# Fitting a minibinder to a Rhodothermus anti-sigma factor

How can one small protein satisfy a surface where oily and charged side chains lie side by side? That is the problem posed by this site on a putative anti-sigma regulatory factor, a serine/threonine protein kinase from Rhodothermus. Covering nonpolar groups is generally rewarding, but covering a charge is costly unless it finds a partner. Every structure and verdict here comes from computation, not from an assay.

Target sequence: MMKEVRYRFNNLEDLIDRVHALFAKPDAGLPLPPENEDLRYRVQLTVHEWLANLIQHAHFGNRAPSIELTIRSNGRIVECFIDDNSEGFDLNGRLESNPSIQEAFPERGMGLHFIRACTQKLRYIRLKDGRHRLVFTLANDEDPWLDIPF

Starting binder: RRRRRRLKHSRYRFELLVKVFGSKAGKLYIRLKKSGASPDDIVRELRKLAEKEAKIMEKVVRELPKAEE

Here is the predicted structure of the unmutated complex.
């Protein structure tokens, strides 16, 4: 059974600050295991880095930017969506241009590197309604950071 | 204003990494104990983790804008 919360941000103004405040609230109702602070911080870091990536690189055309954060969990798996109404971009191409993170930690693209290090599954897909969705998952009892050599 | 956004962005990244790294040694210790690792193996793996994290943080600190204005 998945508990789910959703938050919508209808512009990019102070978005990083607003998201930071969201995770700082102890009663925000985030369906994250309270005993696993590391998982909470990894979710927060991933959200932070992706939103920073959208702010820096995404193109919204003449649309007012809209971002929706969804956090779902059954206590063992946390799954997150970050939906944006941008024109999207090729995340797989960016990840493939840095295939050997393990051999050298790149000075560019550190945010994408941290996202991959914090999560177990990671995809950026186009939805039927034209929005784009980052999907990532974390398992409560696993830590991919510990398994990746740097 | 653009520079100020970068300062906030980099500071939040640094703070979050400190929190993420701060719990890893304990988690690694528990994992190694569950797998039956010897005390020598545990120390070795904890040292490897600390060295890896220090290398990452050295790079992250160099990416921070200078704080003084």
């Amino acid at each position: 059974m998945m508990k789910e919360v959703r938050y919508r941000f209808n512009n990019l103004e102070d978005l990083i600050d607003r998201v930071h405040a969201l995770f700082a609230k102890p009663d925000a109702g985030l369906p994250l295991p309270p005993e696993n602070e590391d998982l909470r911080y990894r979710v927060q870091l991933t959200v932070h880095e992706w939103l920073a990536n959208l702010i820096q690189h995404a193109h919204f055309g003449n649309r007012a930017p809209s971002i929706e954060l969804t956090i779902r969990s059954n206590g063992r798996i946390v799954e997150c969506f970050i939906d944006d109404n941008s024109e999207g971009f090729d995340l797989n191409g960016r990840l493939e241009s840095n295939p050997s993170i393990q051999e050298a930690f790149p000075e560019r693209g550190m945010g994408l590197h941290f996202i991959r290090a914090c999560t177990q599954k990671l995809r950026y897909i186009r939805l039927k309604d034209g929005r784009h969705r980052l999907v990532f998952t974390l398992a409560n009892d696993e830590d991919p950071w510990l398994d990746i050599p740097f | 204003r653009r520079r100020r956004r970068r300062l906030k962005h980099s500071r939040y990244r640094f703070e979050l990494l400190v929190k993420v790294f701060g719990s890893k040694a304990g988690k690694l210790y528990i994992r190694l104990k569950k797998s039956g690792a010897s005390p020598d193996d545990i120390v070795r793996e904890l040292r490897k983790l600390a060295e890896k994290e220090a290398k990452i943080m050295e790079k992250v600190v160099r990416e921070l804008p200078k704080a003084e204005e």

The binder has 69 residues and meets the target with two helices. Each trial makes one or more swaps in the template, the best binder so far, and is judged against it.

## The first helix and its flanks

Trial 1. In the binder, Lys8 pairs with target Asp17, Leu16 rests on target Gln44, Leu45 and His48, Val20 meets target Tyr41 and Arg42, and Arg31 reaches target Leu146 and Asp147. What follows from changing lysine 8 to asparagine, leucine 16 to phenylalanine, valine 20 to leucine and arginine 31 to isoleucine?

Prediction: The calculation sees little difference, and the template stays. The new Phe16 adds target His20, and Leu20 adds target Asp38 and Trp145, but positions 8 and 31 lose their salt bridges. Gains and losses may cancel.

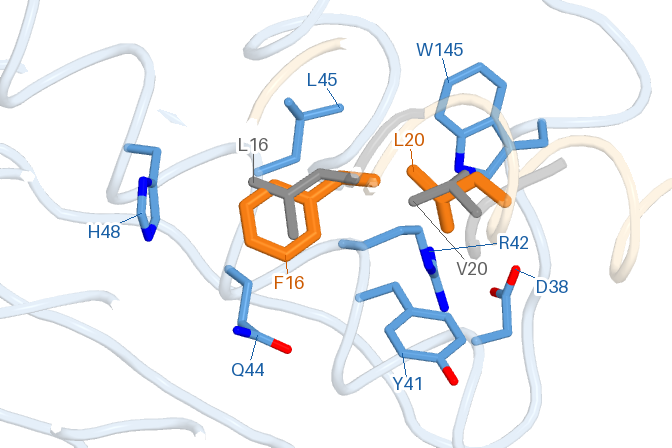
Valine 20 to leucine and leucine 16 to phenylalanine near target Tyr41, Arg42, Leu45 and His48, with old side chains gray, new ones orange and the target's blue. These views use one predicted model apiece and draw its polar contacts as dashes; the text counts only contacts that most of the models share.

Trial 2. Binder Leu17 and Val60 touch target Phe114, Lys27 pairs with target Asp38 and Asp143, and Lys59 hydrogen-bonds to the backbone of target Phe105. What about leucine 17 to phenylalanine, lysine 27 to arginine, lysine 59 to serine and valine 60 to threonine?

Prediction: By the model, this binder is far less likely to bind. It finds no reliable placement, so there are no new contacts to read and no single swap to blame.

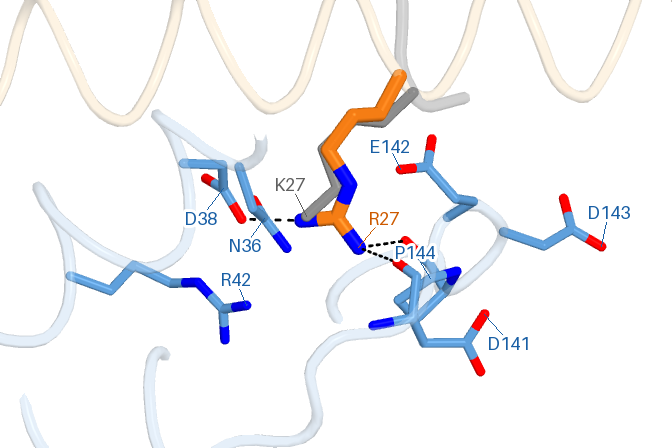
Lysine 27 to arginine, with target Asp38, Arg42 and Asp143.

## The rim beside the target's tail

Trial 3. Binder Glu53, on the second helix, only grazes target Trp145. Does changing glutamate 53 to methionine matter?

Prediction: The swap is predicted to stabilize the complex, and Met53 enters the template. It has no lasting target contact, though elsewhere binder His9 gains a hydrogen bond to target Gln56. Removing a charge near the acidic tail might help, but the contacts offer no direct explanation.

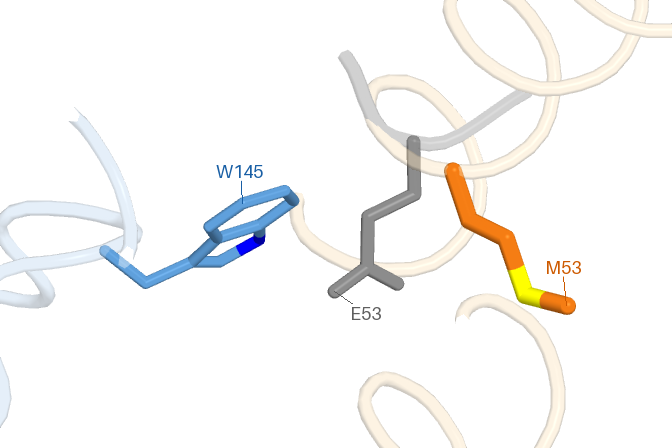
Glutamate 53 to methionine, with target Trp145.

Trial 4. In this template, binder Arg31 just brushes target Asp143. What does arginine 31 to lysine do?

Prediction: The computed outcome is essentially unchanged, so the swap is not kept. Lys31 has no steady partner, suggesting that either positive side chain suits this peripheral spot.

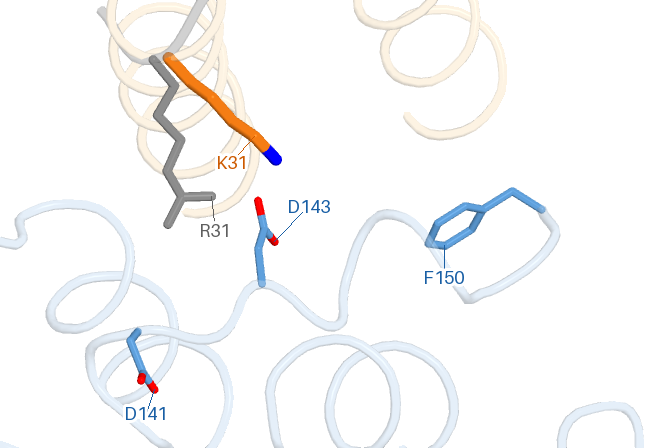
Arginine 31 to lysine, with target Asp141, Asp143 and Phe150.

Trial 5. Binder Leu28 now has no consistent contact with the target. How does leucine 28 to phenylalanine fare?

Prediction: The calculation disfavors it, and Leu28 stays. The ring finds no partner either, so contacts leave the loss unexplained.

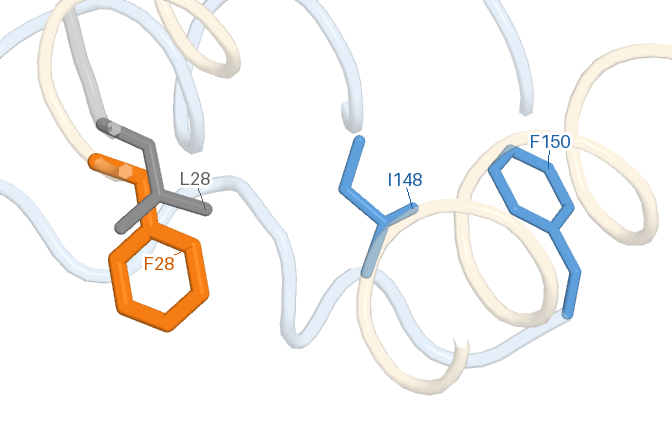
Leucine 28 to phenylalanine, with target Ile148 and Phe150.

## The face around target His48

Trial 6. Binder Leu16 lies across target Gln44, Leu45 and His48. What happens with leucine 16 to alanine?

Prediction: The complex is predicted to be strongly destabilized, and the swap is dropped. Ala16 reaches only target Leu45, and binder His9 loses hydrogen bonds to target His48 and Gln56. A methyl group probably leaves a gap that loosens the neighboring contacts.

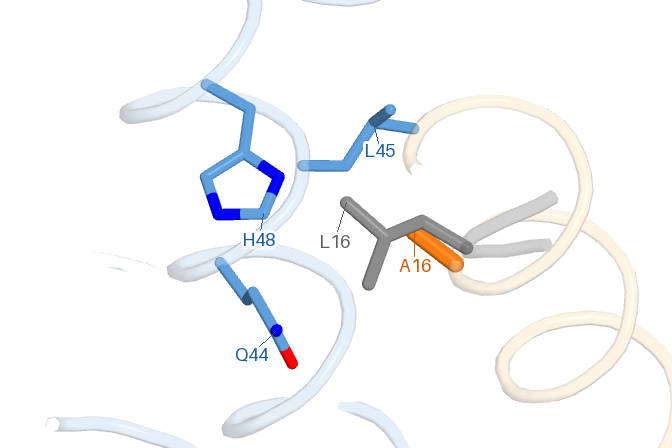
Leucine 16 to alanine, with target Gln44, Leu45 and His48.

Trial 7. Binder Arg13 forms a salt bridge with target Glu49 and lies against target Met110 and Phe114. What is the effect of arginine 13 to lysine?

Prediction: Lysine is predicted to bind more weakly, so arginine remains. Lys13 keeps the salt bridge and target Met110, but trades target Phe114 for Leu45 and His48. Charge alone seems insufficient; arginine's broad, flat tip may suit the aromatic neighbor better.

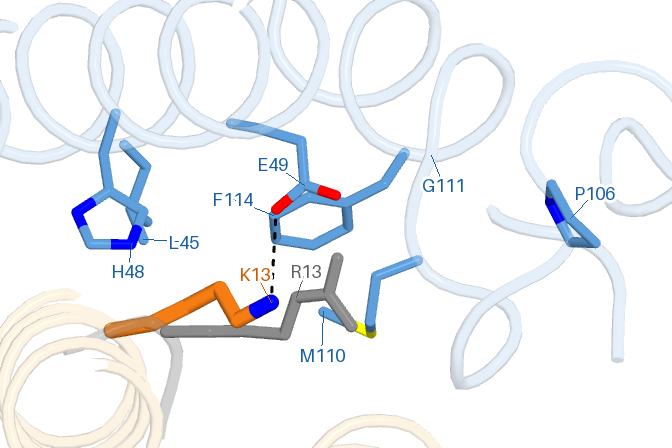
Arginine 13 to lysine, with target Glu49, Met110 and Phe114.

Trial 8. Binder Tyr12 covers target Ile16, His20 and His48 and hydrogen-bonds to target Asp17. Binder Arg31 skims target Asp143, Ile56 touches target Phe114, and Lys59 meets target Ile101, Gln102 and Met110. What comes of tyrosine 12 to tryptophan, arginine 31 to methionine, isoleucine 56 to leucine and lysine 59 to serine?

Prediction: The set is heavily disfavored by the calculation and is discarded. Trp12 covers similar ground without the hydrogen bond, Ser59 loses nearly all contact, Met31 has none, and Leu56 adds target Phe150. The lost polar bonds may matter, but no swap is isolated.

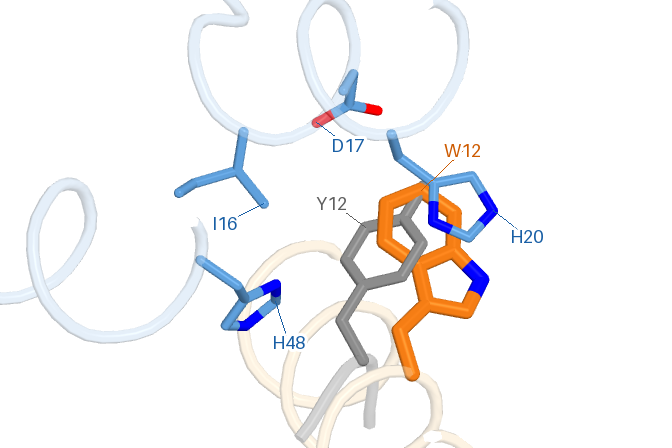
Tyrosine 12 to tryptophan, with target Ile16, Asp17, His20 and His48.

Trial 9. Beside Tyr12 and its bond to target Asp17, binder His9 hydrogen-bonds to target His48 and Gln56. Binder Lys24 pairs with target Asp38 and Asp143, while Glu63 grazes target Pro106 and Met110. What of histidine 9 to isoleucine, tyrosine 12 to lysine, lysine 24 to methionine and glutamate 63 to methionine?

Prediction: The model finds binding less likely, and the template holds. Ile9 keeps the backbone bond to target His48 but not the bond to Gln56, Lys12 leaves target Asp17 and His48, and Met24 forfeits both salt bridges. New nonpolar contacts, such as Met63 on target Phe105, apparently fail to compensate.

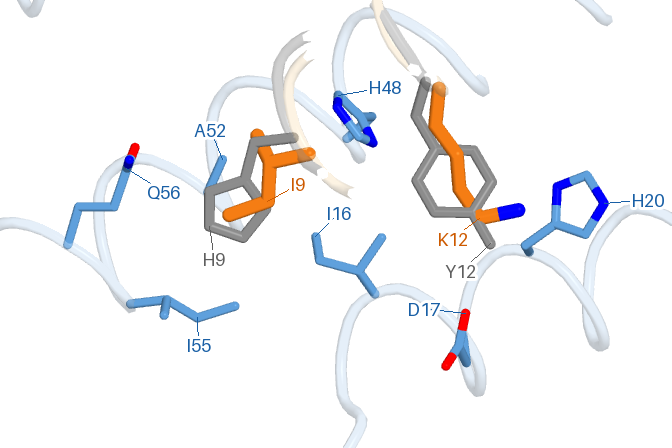
Histidine 9 to isoleucine and tyrosine 12 to lysine, with target Asp17, His48, Ala52 and Gln56.

Trial 10. Return to binder Leu16, on target Gln44, Leu45 and His48. What does leucine 16 to tyrosine bring?

Prediction: The two are predicted to bind about equally, and leucine stays. Tyr16 keeps those neighbors and also touches and hydrogen-bonds to target His20. That bond may just offset the cost of fitting a ring.

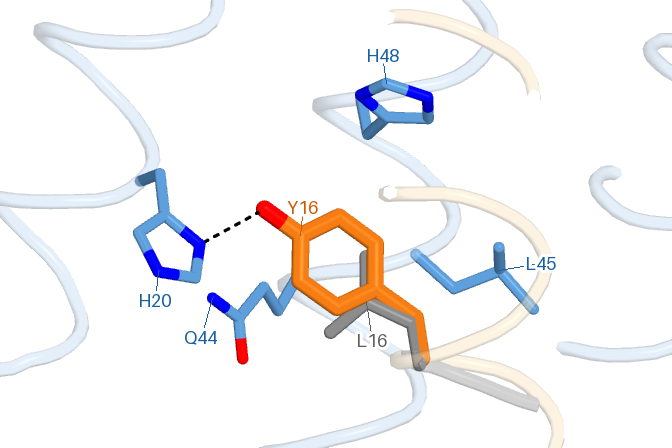
Leucine 16 to tyrosine, with target His20, Gln44, Leu45 and His48.

## Nonpolar contacts along both helices

Trial 11. Binder Ile56 leans on target Phe114. How does the complex respond to isoleucine 56 to phenylalanine?

Prediction: It is predicted to be destabilized, so Ile56 is retained. Phe56 touches more of the target, adding His113, Trp145 and Phe150. Crowding is possible, but the contacts themselves do not account for the decline.

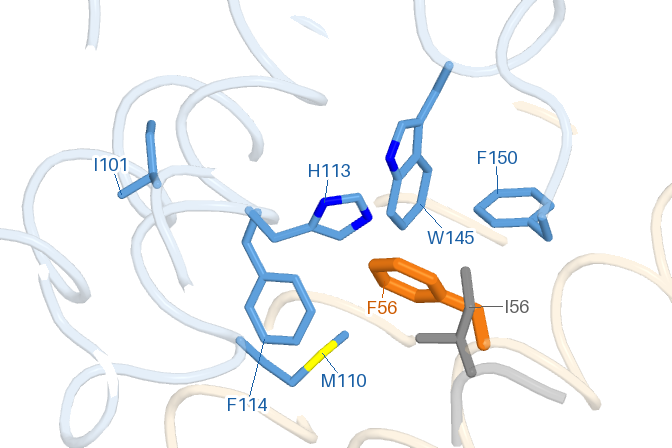
Isoleucine 56 to phenylalanine, with target His113, Phe114, Trp145 and Phe150.

Trial 12. Binder Val20 sits against target Tyr41 and Arg42. What results from valine 20 to alanine?

Prediction: Weaker binding is expected, and valine stays. Ala20 loses both neighbors and touches only target Trp145. It is probably too short to cover this patch.

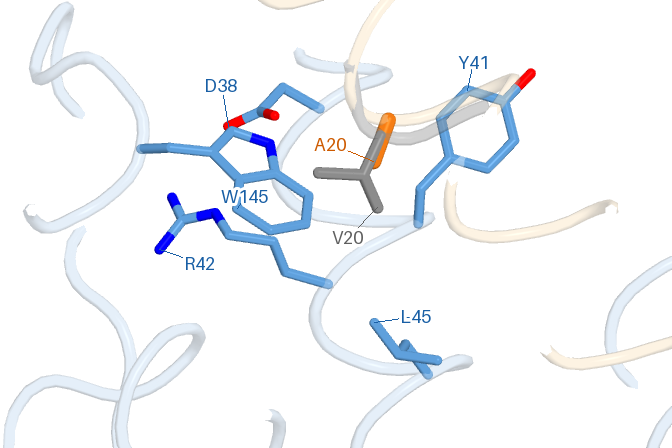
Valine 20 to alanine, with target Tyr41, Arg42 and Trp145.

Trial 13. Binder Leu16 still rests on target Gln44, Leu45 and His48. What does leucine 16 to phenylalanine do on its own?

Prediction: The calculation disfavors the swap, leaving the template as it is. Phe16 reaches target His20 as tyrosine does, but cannot make the hydroxyl's hydrogen bond, so its bulk may go uncompensated. The other swaps in trial 1 may have masked this cost.

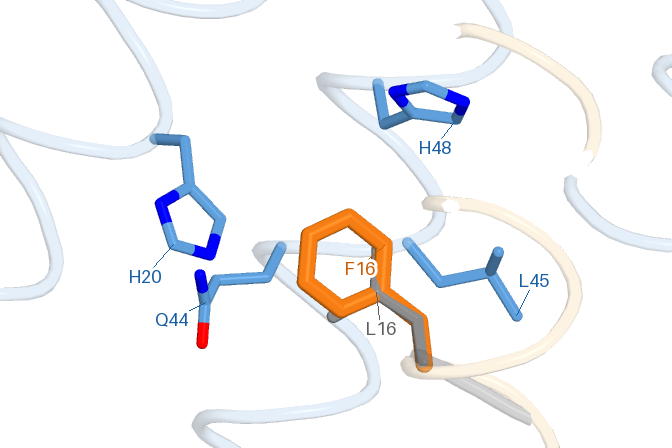
Leucine 16 to phenylalanine, with target His20, Gln44, Leu45 and His48.

Trial 14. Binder Leu28 remains without a steady target partner. What about leucine 28 to methionine?

Prediction: The model rates the two alike, and nothing is carried forward. Met28 also makes no lasting contact. A flexible chain may fit within the binder where the rigid phenylalanine ring does not.

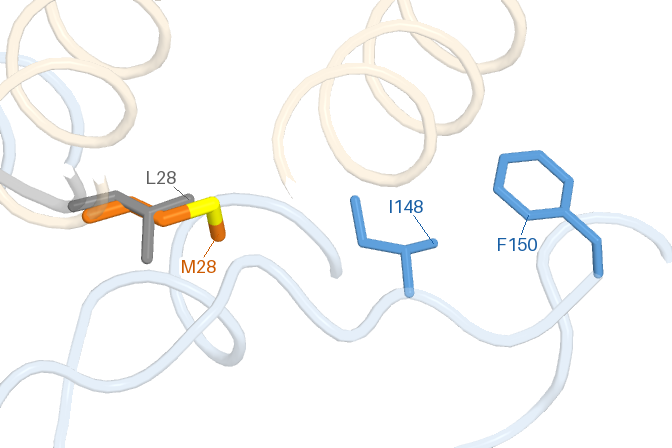
Leucine 28 to methionine, with target Ile148 and Phe150.

Trial 15. Consider binder Val20 again, against target Tyr41 and Arg42. Where does valine 20 to isoleucine lead?

Prediction: This binder is predicted to bind more tightly and becomes the template. Ile20 keeps both contacts and extends to target Leu45. The extra carbon likely fills nonpolar space that valine, and still more alanine, leaves open.

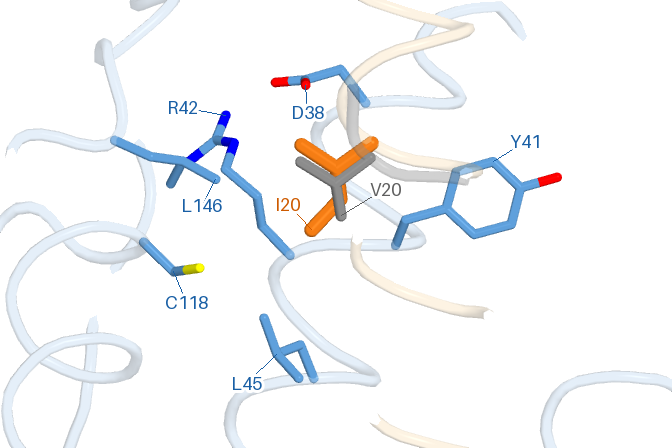
Valine 20 to isoleucine, with target Tyr41, Arg42 and Leu45.

## The central groove and its edges

Trial 16. Binder Leu16 holds its usual three neighbors, Lys52 lies on target Trp145, Lys59 on target Met110 and Phe150, and Glu63 on target Met110. What follows from leucine 16 to glutamine, lysine 52 to tyrosine, lysine 59 to arginine and glutamate 63 to leucine?

Prediction: Together they are predicted to destabilize the complex, and none is kept. Tyr52 hydrogen-bonds to target Trp145 and Arg59 to the backbone of target Phe105, but Gln16 loses target His48 and Leu63 has no steady contact. Polarity at position 16 is one plausible cost among several.

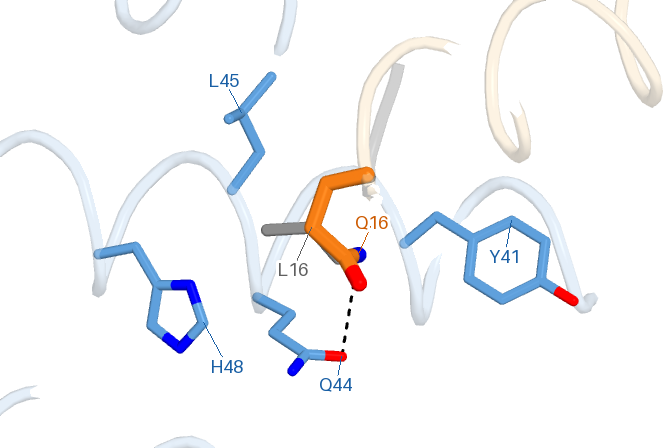
Leucine 16 to glutamine, with target Gln44, Leu45 and His48.

Trial 17. Binder Ser10 has no regular partner, and Lys24 pairs with target Asp38 and Asp143 and hydrogen-bonds to the backbone of target Pro144. Binder Lys52 and Lys59 lie as before. How do serine 10 to leucine, lysine 24 to phenylalanine, lysine 52 to alanine and lysine 59 to alanine fare?

Prediction: Binding is less likely by the model, so the template stands. Phe24 exchanges its polar bonds for contact with target Trp145, Leu146 and Phe150. Leu10 and Ala52 have no steady partners, and Ala59 keeps only target Met110. As in trial 9, losing the charge at position 24 may contribute.

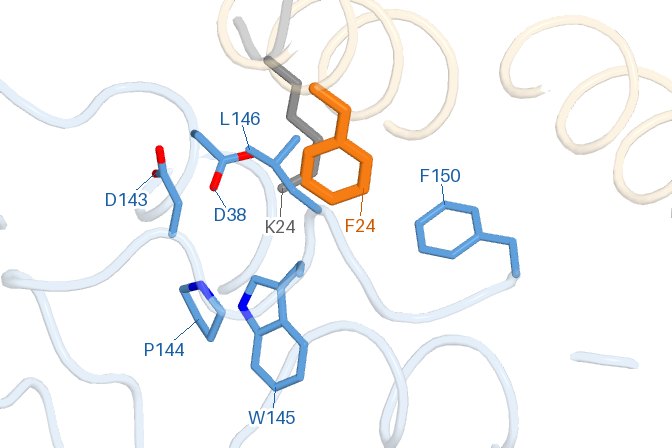
Lysine 24 to phenylalanine, with target Asp38, Asp143, Trp145 and Phe150.

Trial 18. Binder Arg5 grazes target Ile55, Leu16 meets target Gln44, Leu45 and His48, Ile20 meets target Tyr41, Arg42 and Leu45, and Arg31 has no steady contact. What comes of arginine 5 to methionine, leucine 16 to isoleucine, isoleucine 20 to leucine and arginine 31 to lysine?

Prediction: The calculation favors the combination, and all four enter the template. Met5 settles on target Ile16, Ala52, Ile55 and Gln56, a largely nonpolar patch suited to its flexible, uncharged chain. Binder Ile16 keeps leucine's partners, Leu20 trades target Leu45 for Asp38 and Leu146, and Lys31 stays free. Met5 is a plausible contributor, but is never tested alone.

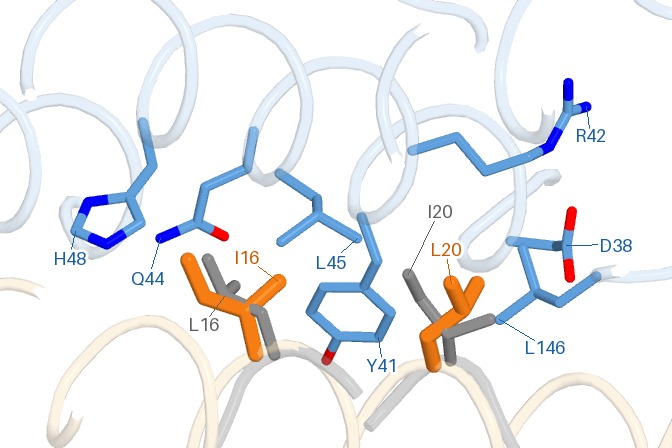
Isoleucine 20 to leucine and leucine 16 to isoleucine, with target Tyr41, Arg42, Leu45 and His48.

Trial 19. Binder Lys19 lies along target Tyr41. What happens with lysine 19 to isoleucine?

Prediction: The variant is predicted to bind more weakly, so Lys19 stays. Ile19 still touches target Tyr41, but binder Lys8 loses its salt bridge to target Asp14, and binder His9 its bonds to target His48 and Gln56. The branched chain may shift the helix.

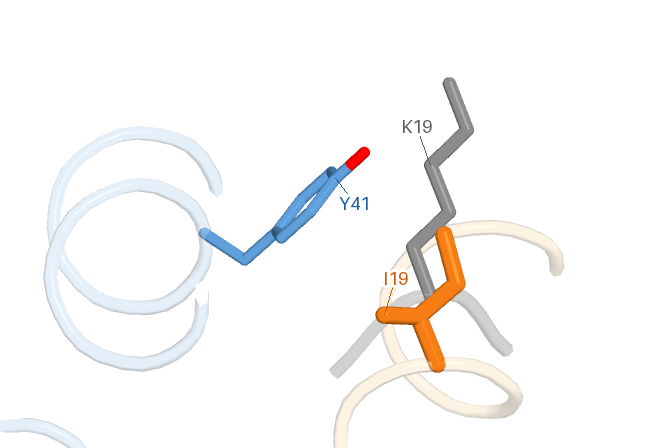
Lysine 19 to isoleucine, with target Tyr41.

## What this target asks of a binder

The best design comes from trial 18 and carries Met5, Ile16, Leu20, Lys31 and Met53. Its interface is modelled with confidence, and it is predicted to bind far more tightly than the starting binder.

Final binder: RRRRMRLKHSRYRFEILVKLFGSKAGKLYIKLKKSGASPDDIVRELRKLAEKMAKIMEKVVRELPKAEE

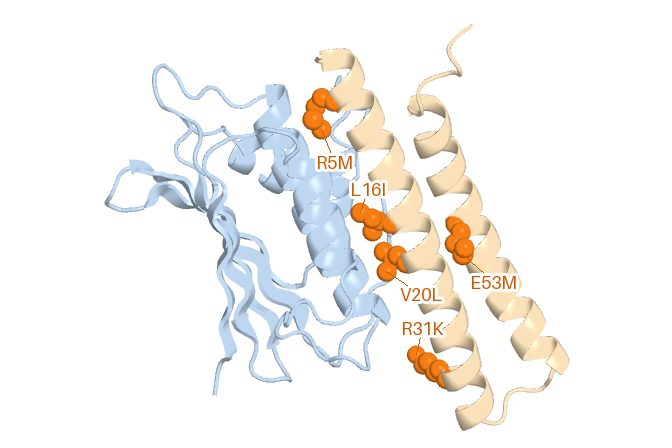
The final complex, with the target pale blue, the binder pale orange and side chains that differ from the start as orange spheres.

The predictions favor a first helix with medium-sized aliphatic side chains at its center: leucine or isoleucine at binder position 16, against target Leu45 and His48, and at position 20, against target Tyr41 and Arg42. They also prefer binder Arg13 beside target Glu49 and Phe114, Lys19 along target Tyr41, Ile56 on target Phe114, and methionine over glutamate at position 53.

Evidence from grouped swaps is less certain. It supports binder Met5 on the patch around target Ile55, hydrogen bonds from binder His9 and Tyr12, and binder Lys24 between target Asp38 and Asp143.

The calculations discourage alanine at binder position 16 or 20, phenylalanine at 16, 28 or 56, and sets of swaps that give up polar partners for extra nonpolar contact.